Engineer: The target is a bacterial response regulator receiver protein: MFVVDDDPSVLRSLGRMFQVWGYEVECFAQPRKMLEREPWRGPGCVVMDLRMPDLNGLELQQELRRAGWTQPIVFISAHGDTLTVTQAMKAGAMDFLPKPFSTEELLTAVERALARDSLAGP

The starting binder is an antibody Fv: VH: EVQLVQSGAEVKKPGSSVKVSCKASGYTSTYYLMHWVRQAPGQGLEWIGEILDTFGKTNYNQKFKDRATLTVDKSTSTAYMELSSLRSEDTAVYYCARFEFDFSDEEDVYIWGQGTLVTVSS VL: DIQMTQSPSSVSASVGDRVTITCKASQGIGVILAWYQQKPGKSPKLLIYAANKLASGVPSRFSDSGSGTDFTLTISSLQPEDFATYFCQQEGKLPLTFGGGTKVEIK

The predicted pose of the binder on its target:
């Protein structure tokens, strides 16, 4: 699992929740730090905020795909950001979660993303 | 407002078991992660494991997996840590620590109990 | 398991001094690191989490820096209430692990 969010409380909560469910998790407070990481080649999912300073979620999605990341992306969105969500889904995002969301909603979105990635197979 | 109150100090013989309680008082949230950590005299902190209260999901430090059992009683808002086959090196202060998940950009809640001294005398 | 190597193990300092404590992780942990203060006979108190956020009520003289494997806690001007033991904790991988601690003592 990969998590990108500039809010420390949200980043920590997402990281800890995914660890509890048995995922290996890497968390990035800055989108550019994720771009410095060697692209992951195994199964996984990226959960990221749409709104971040410096490099927003749409821009990060594009840069990750250019760098060779193939994992599904699930966005976390603020209320009322319909245009940005539409653009993210058009660019190939797997799903989005409008805030506020429950633990169950988050896990369902991530499990759906991981299941679709495995079905895409070789 | 939320406080964690742990059970009192215990003196145990080698080979016995101890069960430490950790009761939340005040307002209770719907989802939290309870950690258990110990500190031997004059030493650093050691993570025993964690339990997610709503789902009963547990993760243990492998060092304790065969001897430690974490449980939660939701009806009394009380978490328990049981350690079996006690040895003199298990003499330590045992802490519970509560982490409340928050995905809505509010500050995380992370509260420690007062600690429970467990002494294992040979 | 990720080993957290904390240094120094102790430091003698006077009120007003700048104190720097380091933690090094045996593997990259990103930014998911916490710092704790512990006074004798008390439970640990969270100071900083996610490698950049002060916990509620923590004075601004506490700060941290770093990512990946190398992290630093700084007390910019030591106060009498800051004499304590400080621990880092990584939350990047299970099992969660702590540094060995740094005791800050009166010179």
């Amino acid at each position: 699992m990969f998590v990108v969010d500039d809010d420390p409380s949200v980043l920590r909560s997402l990281g800890r929740m995914f660890q509890v469910w048995g995922y290996e998790v890497e968390c990035f407070a800055q989108p550019r730090k994720m771009l410095e990481r060697e692209p992951w080649r195994g199964p996984g999912c990226v959960v990221m905020d749409l709104r971040m300073p410096d490099l927003n979620g749409l821009e990060l999605q594009q840069e990750l795909r250019r760098a060779g990341w193939t994992q599904p992306i699930v966005f976390i969105s603020a209320h009322g950001d319909t245009l940005t969500v539409t653009q993210a889904m058009k660019a190939g995002a797997m799903d989005f979660l409008p805030k506020p969301f429950s633990t169950e909603e988050l896990l369902t979105a991530v499990e759906r993303a991981l299941a679709r990635d495995s079905l895409a197979g070789p | 407002e939320v406080q964690l109150v742990q059970s009192g100090a215990e003196v145990k013989k080698p080979g016995s078991s101890v069960k430490v309680s950790c009761k939340a008082s005040g307002y209770t949230s719907t989802y939290y992660l309870m950690h258990w950590v110990r500190q031997a005299p004059g030493q650093g902190l050691e993570w025993i494991g964690e339990i997610l209260d709503t789902f009963g999901k547990t993760n243990y430090n492998q060092k304790f997996k065969d001897r430690a059992t974490l449980t939660v009683d939701k009806s009394t808002s009380t978490a328990y840590m049981e350690l079996s086959s006690l040895r003199s090196e298990d003499t330590a202060v045992y802490y519970c620590a509560r982490f409340e998940f928050d995905f809505s950009d509010e500050e995380d809640v992370y509260i420690w109990g007062q600690g429970t001294l467990v002494t294992v005398s040979s | 398991d990720i080993q957290m190597t904390q240094s120094p193990s102790s430091v003698s300092a006077s009120v007003g001094d700048r104190v720097t404590i380091t933690c090094k992780a045996s593997q990259g942990i990103g930014v998911i690191l916490a710092w704790y203060q512990q006074k004798p006979g008390k439970s640990p108190k969270l100071l900083i989490y996610a490698a950049n956020k002060l916990a509620s009520g923590v004075p601004s003289r506490f700060s941290d820096s770093g990512s990946g494997t190398d992290f630093t806690l700084t007390i910019s001007s030591l106060q009498p209430e800051d004499f304590a033991t400080y621990f880092c904790q990584q939350e990047g991988k299970l099992p969660l692990t702590f540094g060995g601690g740094t005791k800050v003592e009166i010179k």

Where do they meet?

Analyst: Mainly along the target helix from Pro8 to Trp21, with Cys27 and the stretch from Lys99 to Leu107 nearby. Numbering is sequential along each chain and follows no antibody scheme. Every structure, gain, loss and tie here is a computational estimate rather than a measurement.

Engineer: Round one is heavy-chain F55L. Phe55 rests against the target's Trp21 and Glu104. What is the expected binding relative to the start?

Analyst: Likely comparable, so the start remains the working design. Leucine keeps the Trp21 contact but loses Glu104. Heavy-chain Tyr31 also loses its hydrogen bond to target Glu104, and heavy-chain Asp105 its salt bridge to target Lys99. Covering Trp21 may be enough here.

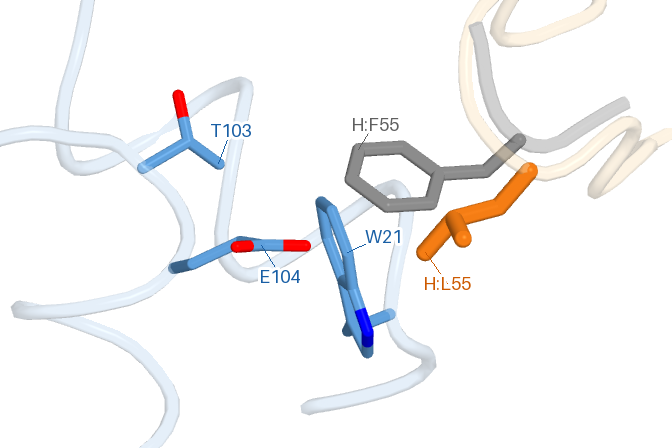
Heavy-chain F55L, with the old side chain gray, the new one orange, and target Trp21, Thr103 and Glu104 blue. These views use one predicted model apiece and draw its polar contacts as dashes; the description keeps to bonds found in a majority of the models.

Engineer: Heavy-chain Phe99 lies against target Arg12 and Ser13. Tighter or looser binding after F99I?

Analyst: Neither, by the prediction, so Phe99 stays. Isoleucine makes no lasting target contact, which suggests the ring's packing adds little.

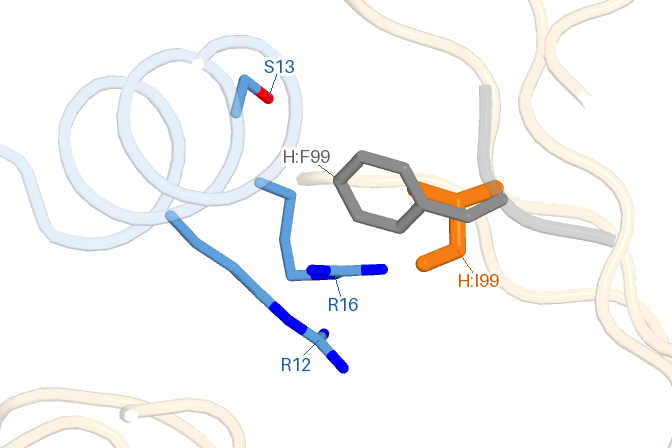
Heavy-chain F99I beside target Arg12, Ser13 and Arg16.

Engineer: Heavy-chain Leu33 touches target Val20. Would you expect L33M to help engagement?

Analyst: No, it should hinder it, and Leu33 stays. The variant's placement is too uncertain to read contacts. Possibly a long, flexible methionine fits here less well than a compact, branched side chain.

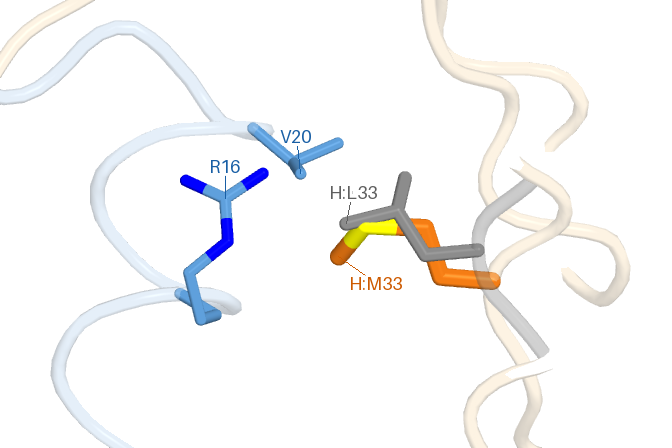
Heavy-chain L33M near target Arg16 and Val20.

Engineer: Heavy-chain Glu50 forms a salt bridge with target Arg16. Would E50Y bind weaker than the working design, or stronger?

Analyst: Much weaker, the prediction says, so we keep Glu50. No reliable binding arrangement emerges. Tyrosine cannot pair with arginine's charge, and its bulk may also crowd the helix.

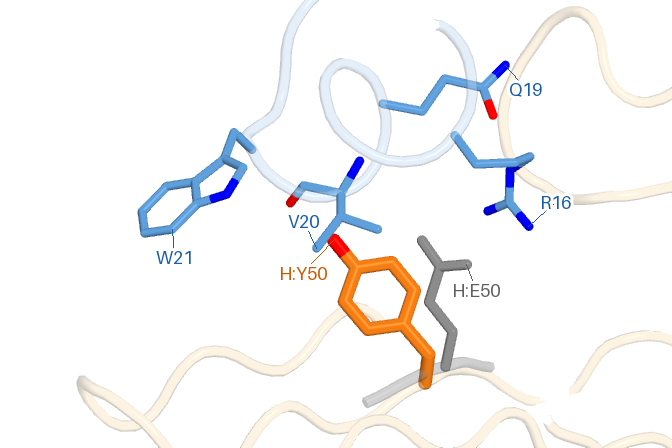
Heavy-chain E50Y laid onto the earlier design's pose, with target Arg16, Gln19, Val20 and Trp21.

Engineer: Heavy-chain Asp108 touches target Ser9 and hydrogen-bonds to Ser13. Is D108S better, worse or a tie?

Analyst: Predicted better, and it becomes the working design. Ser108 hydrogen-bonds to both target serines, while its backbone bonds to Ser9 and Arg12. Light-chain Glu91 loses its packing against target Arg16. A small, neutral side chain probably lets this loop settle closer to the helix.

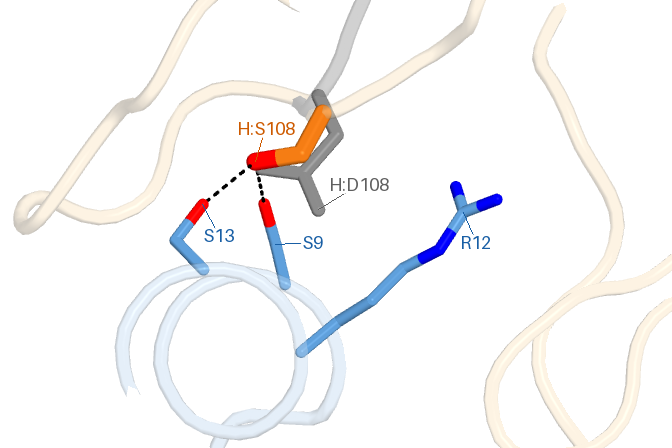
Heavy-chain D108S with target Ser9, Arg12 and Ser13.

Engineer: Round six combines heavy-chain L33Y, L52P and F101Y. On the target, Leu33 touches Val20, Leu52 touches Val20 and Trp21, and Phe101 lies across Ser13, Arg16 and Met17. What binding outcome do you expect?

Analyst: Likely severely impaired, so none is kept. The modelled complex is too uncertain to interpret. Either tyrosine could crowd the interface, or proline could distort its loop, but the mutations cannot be judged separately.

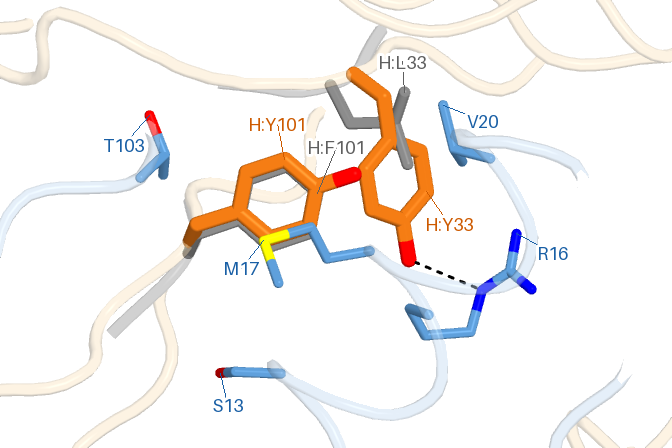
Heavy-chain F101Y and L33Y with target Ser13, Arg16, Met17, Val20 and Thr103.

Engineer: Light-chain Ile32 sits against target Cys27. Tighter or looser after I32M?

Analyst: Tighter, as modelled, so it joins heavy-chain D108S in the working design. Met32 keeps Cys27 and also reaches target Arg12, while light-chain Leu94 gains contact with target Gln19. Methionine's length probably lets it span the space between the target's strand and helix.

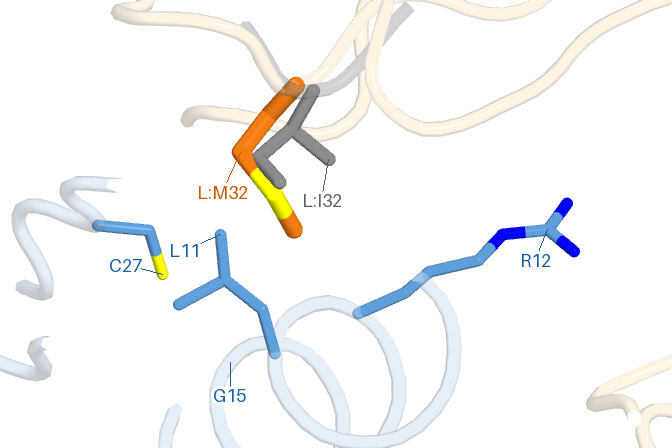
Light-chain I32M among target Leu11, Arg12, Gly15 and Cys27.

Engineer: Heavy-chain Tyr31 leans on target Thr103 and hydrogen-bonds to Glu104. Should Y31E help?

Analyst: No, predicted engagement seems unaffected, and Tyr31 stays. Glutamate touches Thr103 and hydrogen-bonds to its side chain and backbone, but gives up Glu104. Elsewhere, heavy-chain Asp105 gains a salt bridge to target Lys99, while heavy-chain Asp102 approaches the similarly charged target Asp7. The gains and costs may cancel.

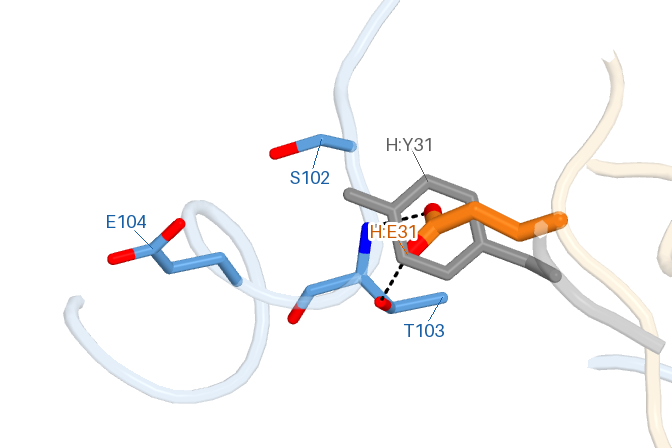
Heavy-chain Y31E beside target Ser102, Thr103 and Glu104.

Engineer: Round nine combines heavy-chain Y31T, N59Y and S108Y. Tyr31 contacts target Thr103 and Glu104, Asn59 hydrogen-bonds to the backbone of target Val20, and Ser108 bonds to target Ser9 and Arg12. Weaker or stronger?

Analyst: Weaker is the expectation, so the working design stands. Thr31 only grazes Thr103, and Tyr59 finds no stable partner. Tyr108 touches and hydrogen-bonds to Arg12 but loses Ser9, and heavy-chain Tyr110 comes away from Arg12. The lost contacts plausibly outweigh a salt bridge gained between heavy-chain Asp105 and target Lys99, though no single mutation can be blamed.

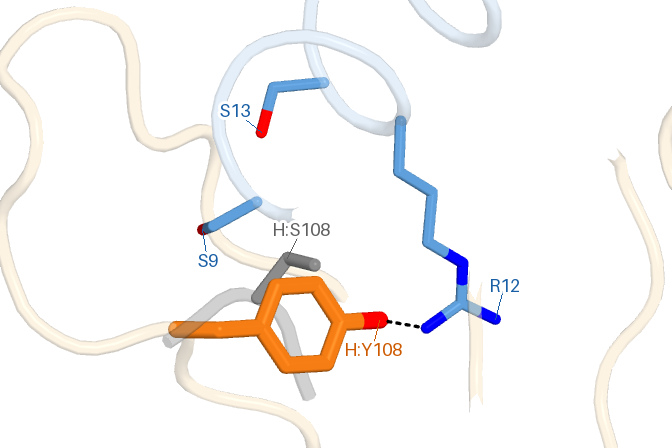
Heavy-chain S108Y with target Ser9, Arg12 and Ser13.

Engineer: Heavy-chain Ser104 only brushes target Asp7 and Val10. How would you tag S104M: better, worse or tie?

Analyst: A predicted tie, so Ser104 stays. Methionine lies against target Lys99 and Pro100, and neighbouring residues gain some packing. However, heavy-chain Glu106 loses its backbone bond to target Ser9, and heavy-chain Asp102 nears target Asp7, which may offset that.

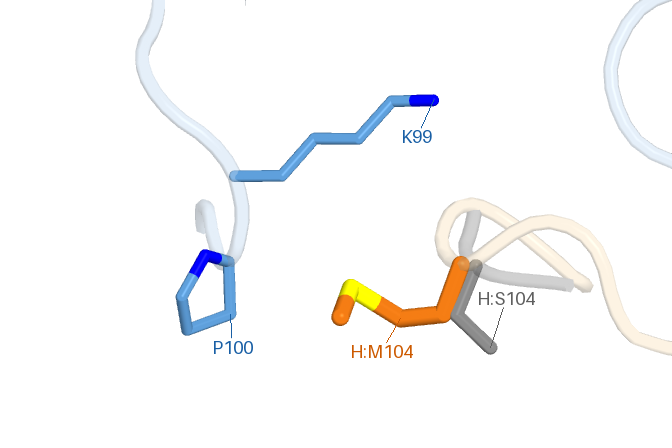
Heavy-chain S104M near target Lys99 and Pro100.

Engineer: Next come heavy-chain L33W, K57V and N59T together. Leu33 touches target Val20, Lys57 touches Val20 and Trp21, and Asn59 bonds to Val20's backbone. What is the expected outcome?

Analyst: Likely far poorer binding, and none carries forward. There is no trustworthy structure to explain it. All of these mutations alter the surface around Val20, where tryptophan may be too large and the shorter residues may not reach.

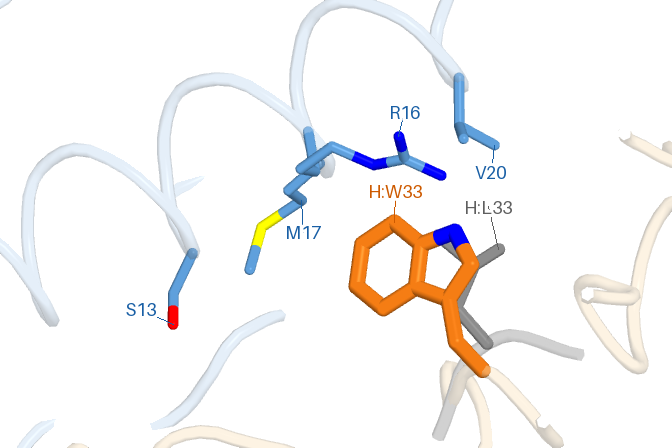
Heavy-chain L33W with target Ser13, Arg16, Met17 and Val20.

Engineer: Light-chain Leu96 makes only faint contact with target Arg16. Tighter or looser after L96W?

Analyst: Looser, by the prediction, so Leu96 stays. Tryptophan does press against Arg16, and heavy-chain Tyr110 gains a hydrogen bond to that arginine. But heavy-chain Phe101 leaves target Ser13, heavy-chain Asp102 loses its bond to target Ser9, and heavy-chain Ser108 switches its side-chain bond from Ser9 to Ser13. The large ring may be nudging that loop out of place.

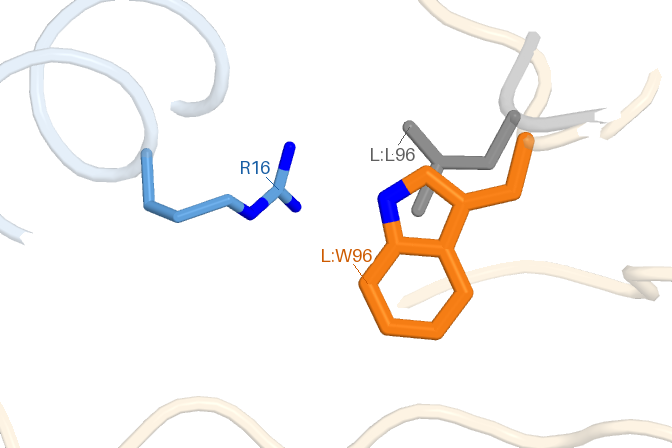
Light-chain L96W beside target Arg16.

Engineer: Round thirteen combines heavy-chain Y31E, L33I and Y110E. Tyr31 contacts target Thr103 and Glu104, Leu33 touches target Val20, and Tyr110 rests on target Arg12. Would you expect these to help?

Analyst: Yes, they should, and all enter the working design. Glu31 hydrogen-bonds to Thr103, Ile33 touches target Arg16 as well as Val20, and Glu110 forms a salt bridge with Arg12. Elsewhere in the heavy chain, His35 gains a hydrogen bond to Arg16, Glu50 meets Val20, and Phe55 reaches target Leu107, while Phe101 leaves Arg16. The new charge pair is a plausible contributor, and Y31E alone is a tie, but the credit belongs to the combination.

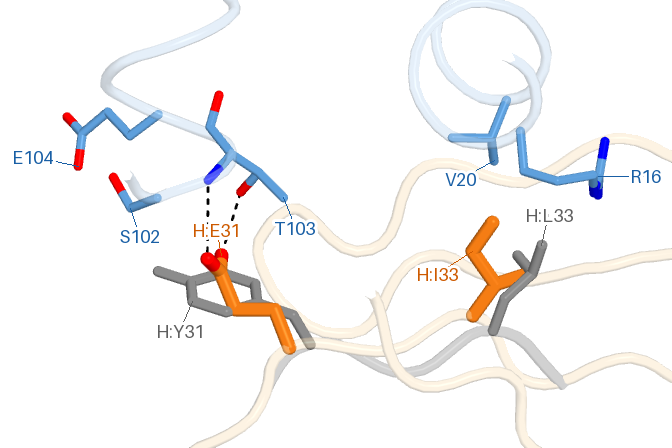
Heavy-chain Y31E and L33I with target Arg16, Val20, Ser102, Thr103 and Glu104.

Engineer: Heavy-chain Glu110 now pairs with target Arg12. Would E110W bind weaker or stronger?

Analyst: Weaker, as computed, so Glu110 stays. Tryptophan hardly reaches Arg12, although heavy-chain Phe101 regains target Arg16. This suggests that a negative charge serves position 110 better than a large ring.

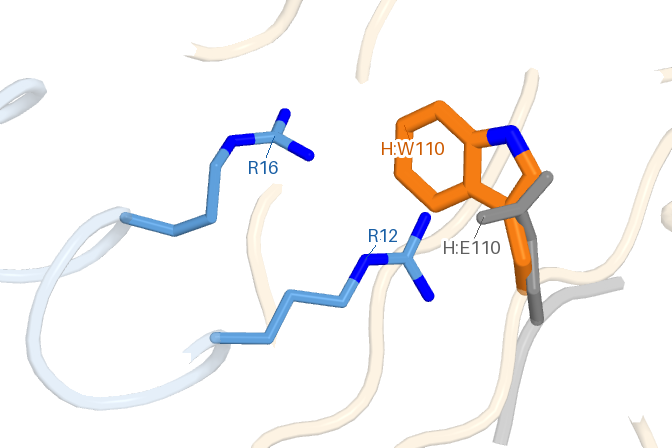
Heavy-chain E110W near target Arg12 and Arg16.

Engineer: Which design is best overall?

Analyst: The one carrying heavy-chain Y31E, L33I, D108S and Y110E with light-chain I32M. It is predicted to bind far better than the start, and its interface is modelled with confidence.

Its sequence is: VH: EVQLVQSGAEVKKPGSSVKVSCKASGYTSTEYIMHWVRQAPGQGLEWIGEILDTFGKTNYNQKFKDRATLTVDKSTSTAYMELSSLRSEDTAVYYCARFEFDFSDEESVEIWGQGTLVTVSS VL: DIQMTQSPSSVSASVGDRVTITCKASQGIGVMLAWYQQKPGKSPKLLIYAANKLASGVPSRFSDSGSGTDFTLTISSLQPEDFATYFCQQEGKLPLTFGGGTKVEIK

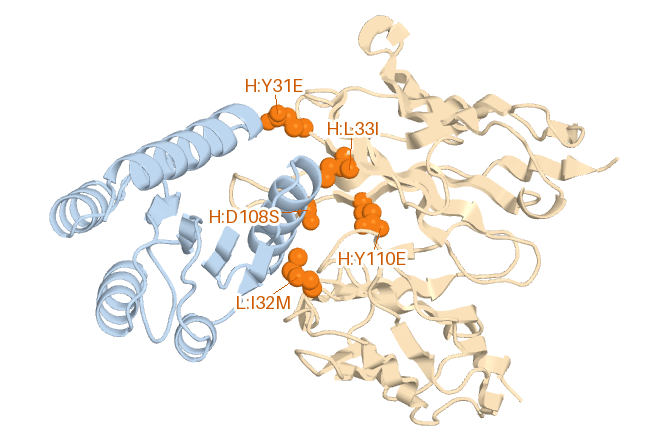
The whole final complex, with the target pale blue, the binder pale orange, and side chains that differ from the start as orange spheres.

Engineer: So what does this target want from a binder?

Analyst: The predictions favor acidic partners for target Arg12, supplied by heavy-chain Glu110 and light-chain Glu91. They also favor a small polar residue at heavy-chain 108, beside target Ser9, and a flexible hydrophobic one at light-chain 32, between target Arg12 and Cys27.

Around target Arg16 and Val20, they favor a compact, branched side chain at heavy-chain 33. Heavy-chain Glu50 looks worth keeping too, although its starting salt bridge is absent from the final model. Heavy-chain Leu52, Phe55, Phe101 and Phe103 cover the target's hydrophobic surface around Met17 and Trp21, though Phe103 is never varied. Heavy-chain positions 31, 55, 99 and 104 tolerate the single mutations tried.

The predictions argue against methionine at heavy-chain 33 and against large aromatics at heavy-chain 50, heavy-chain 110 and light-chain 96. Aromatics at heavy-chain 33 and 108 are also suspect, but that evidence comes only from combined mutations.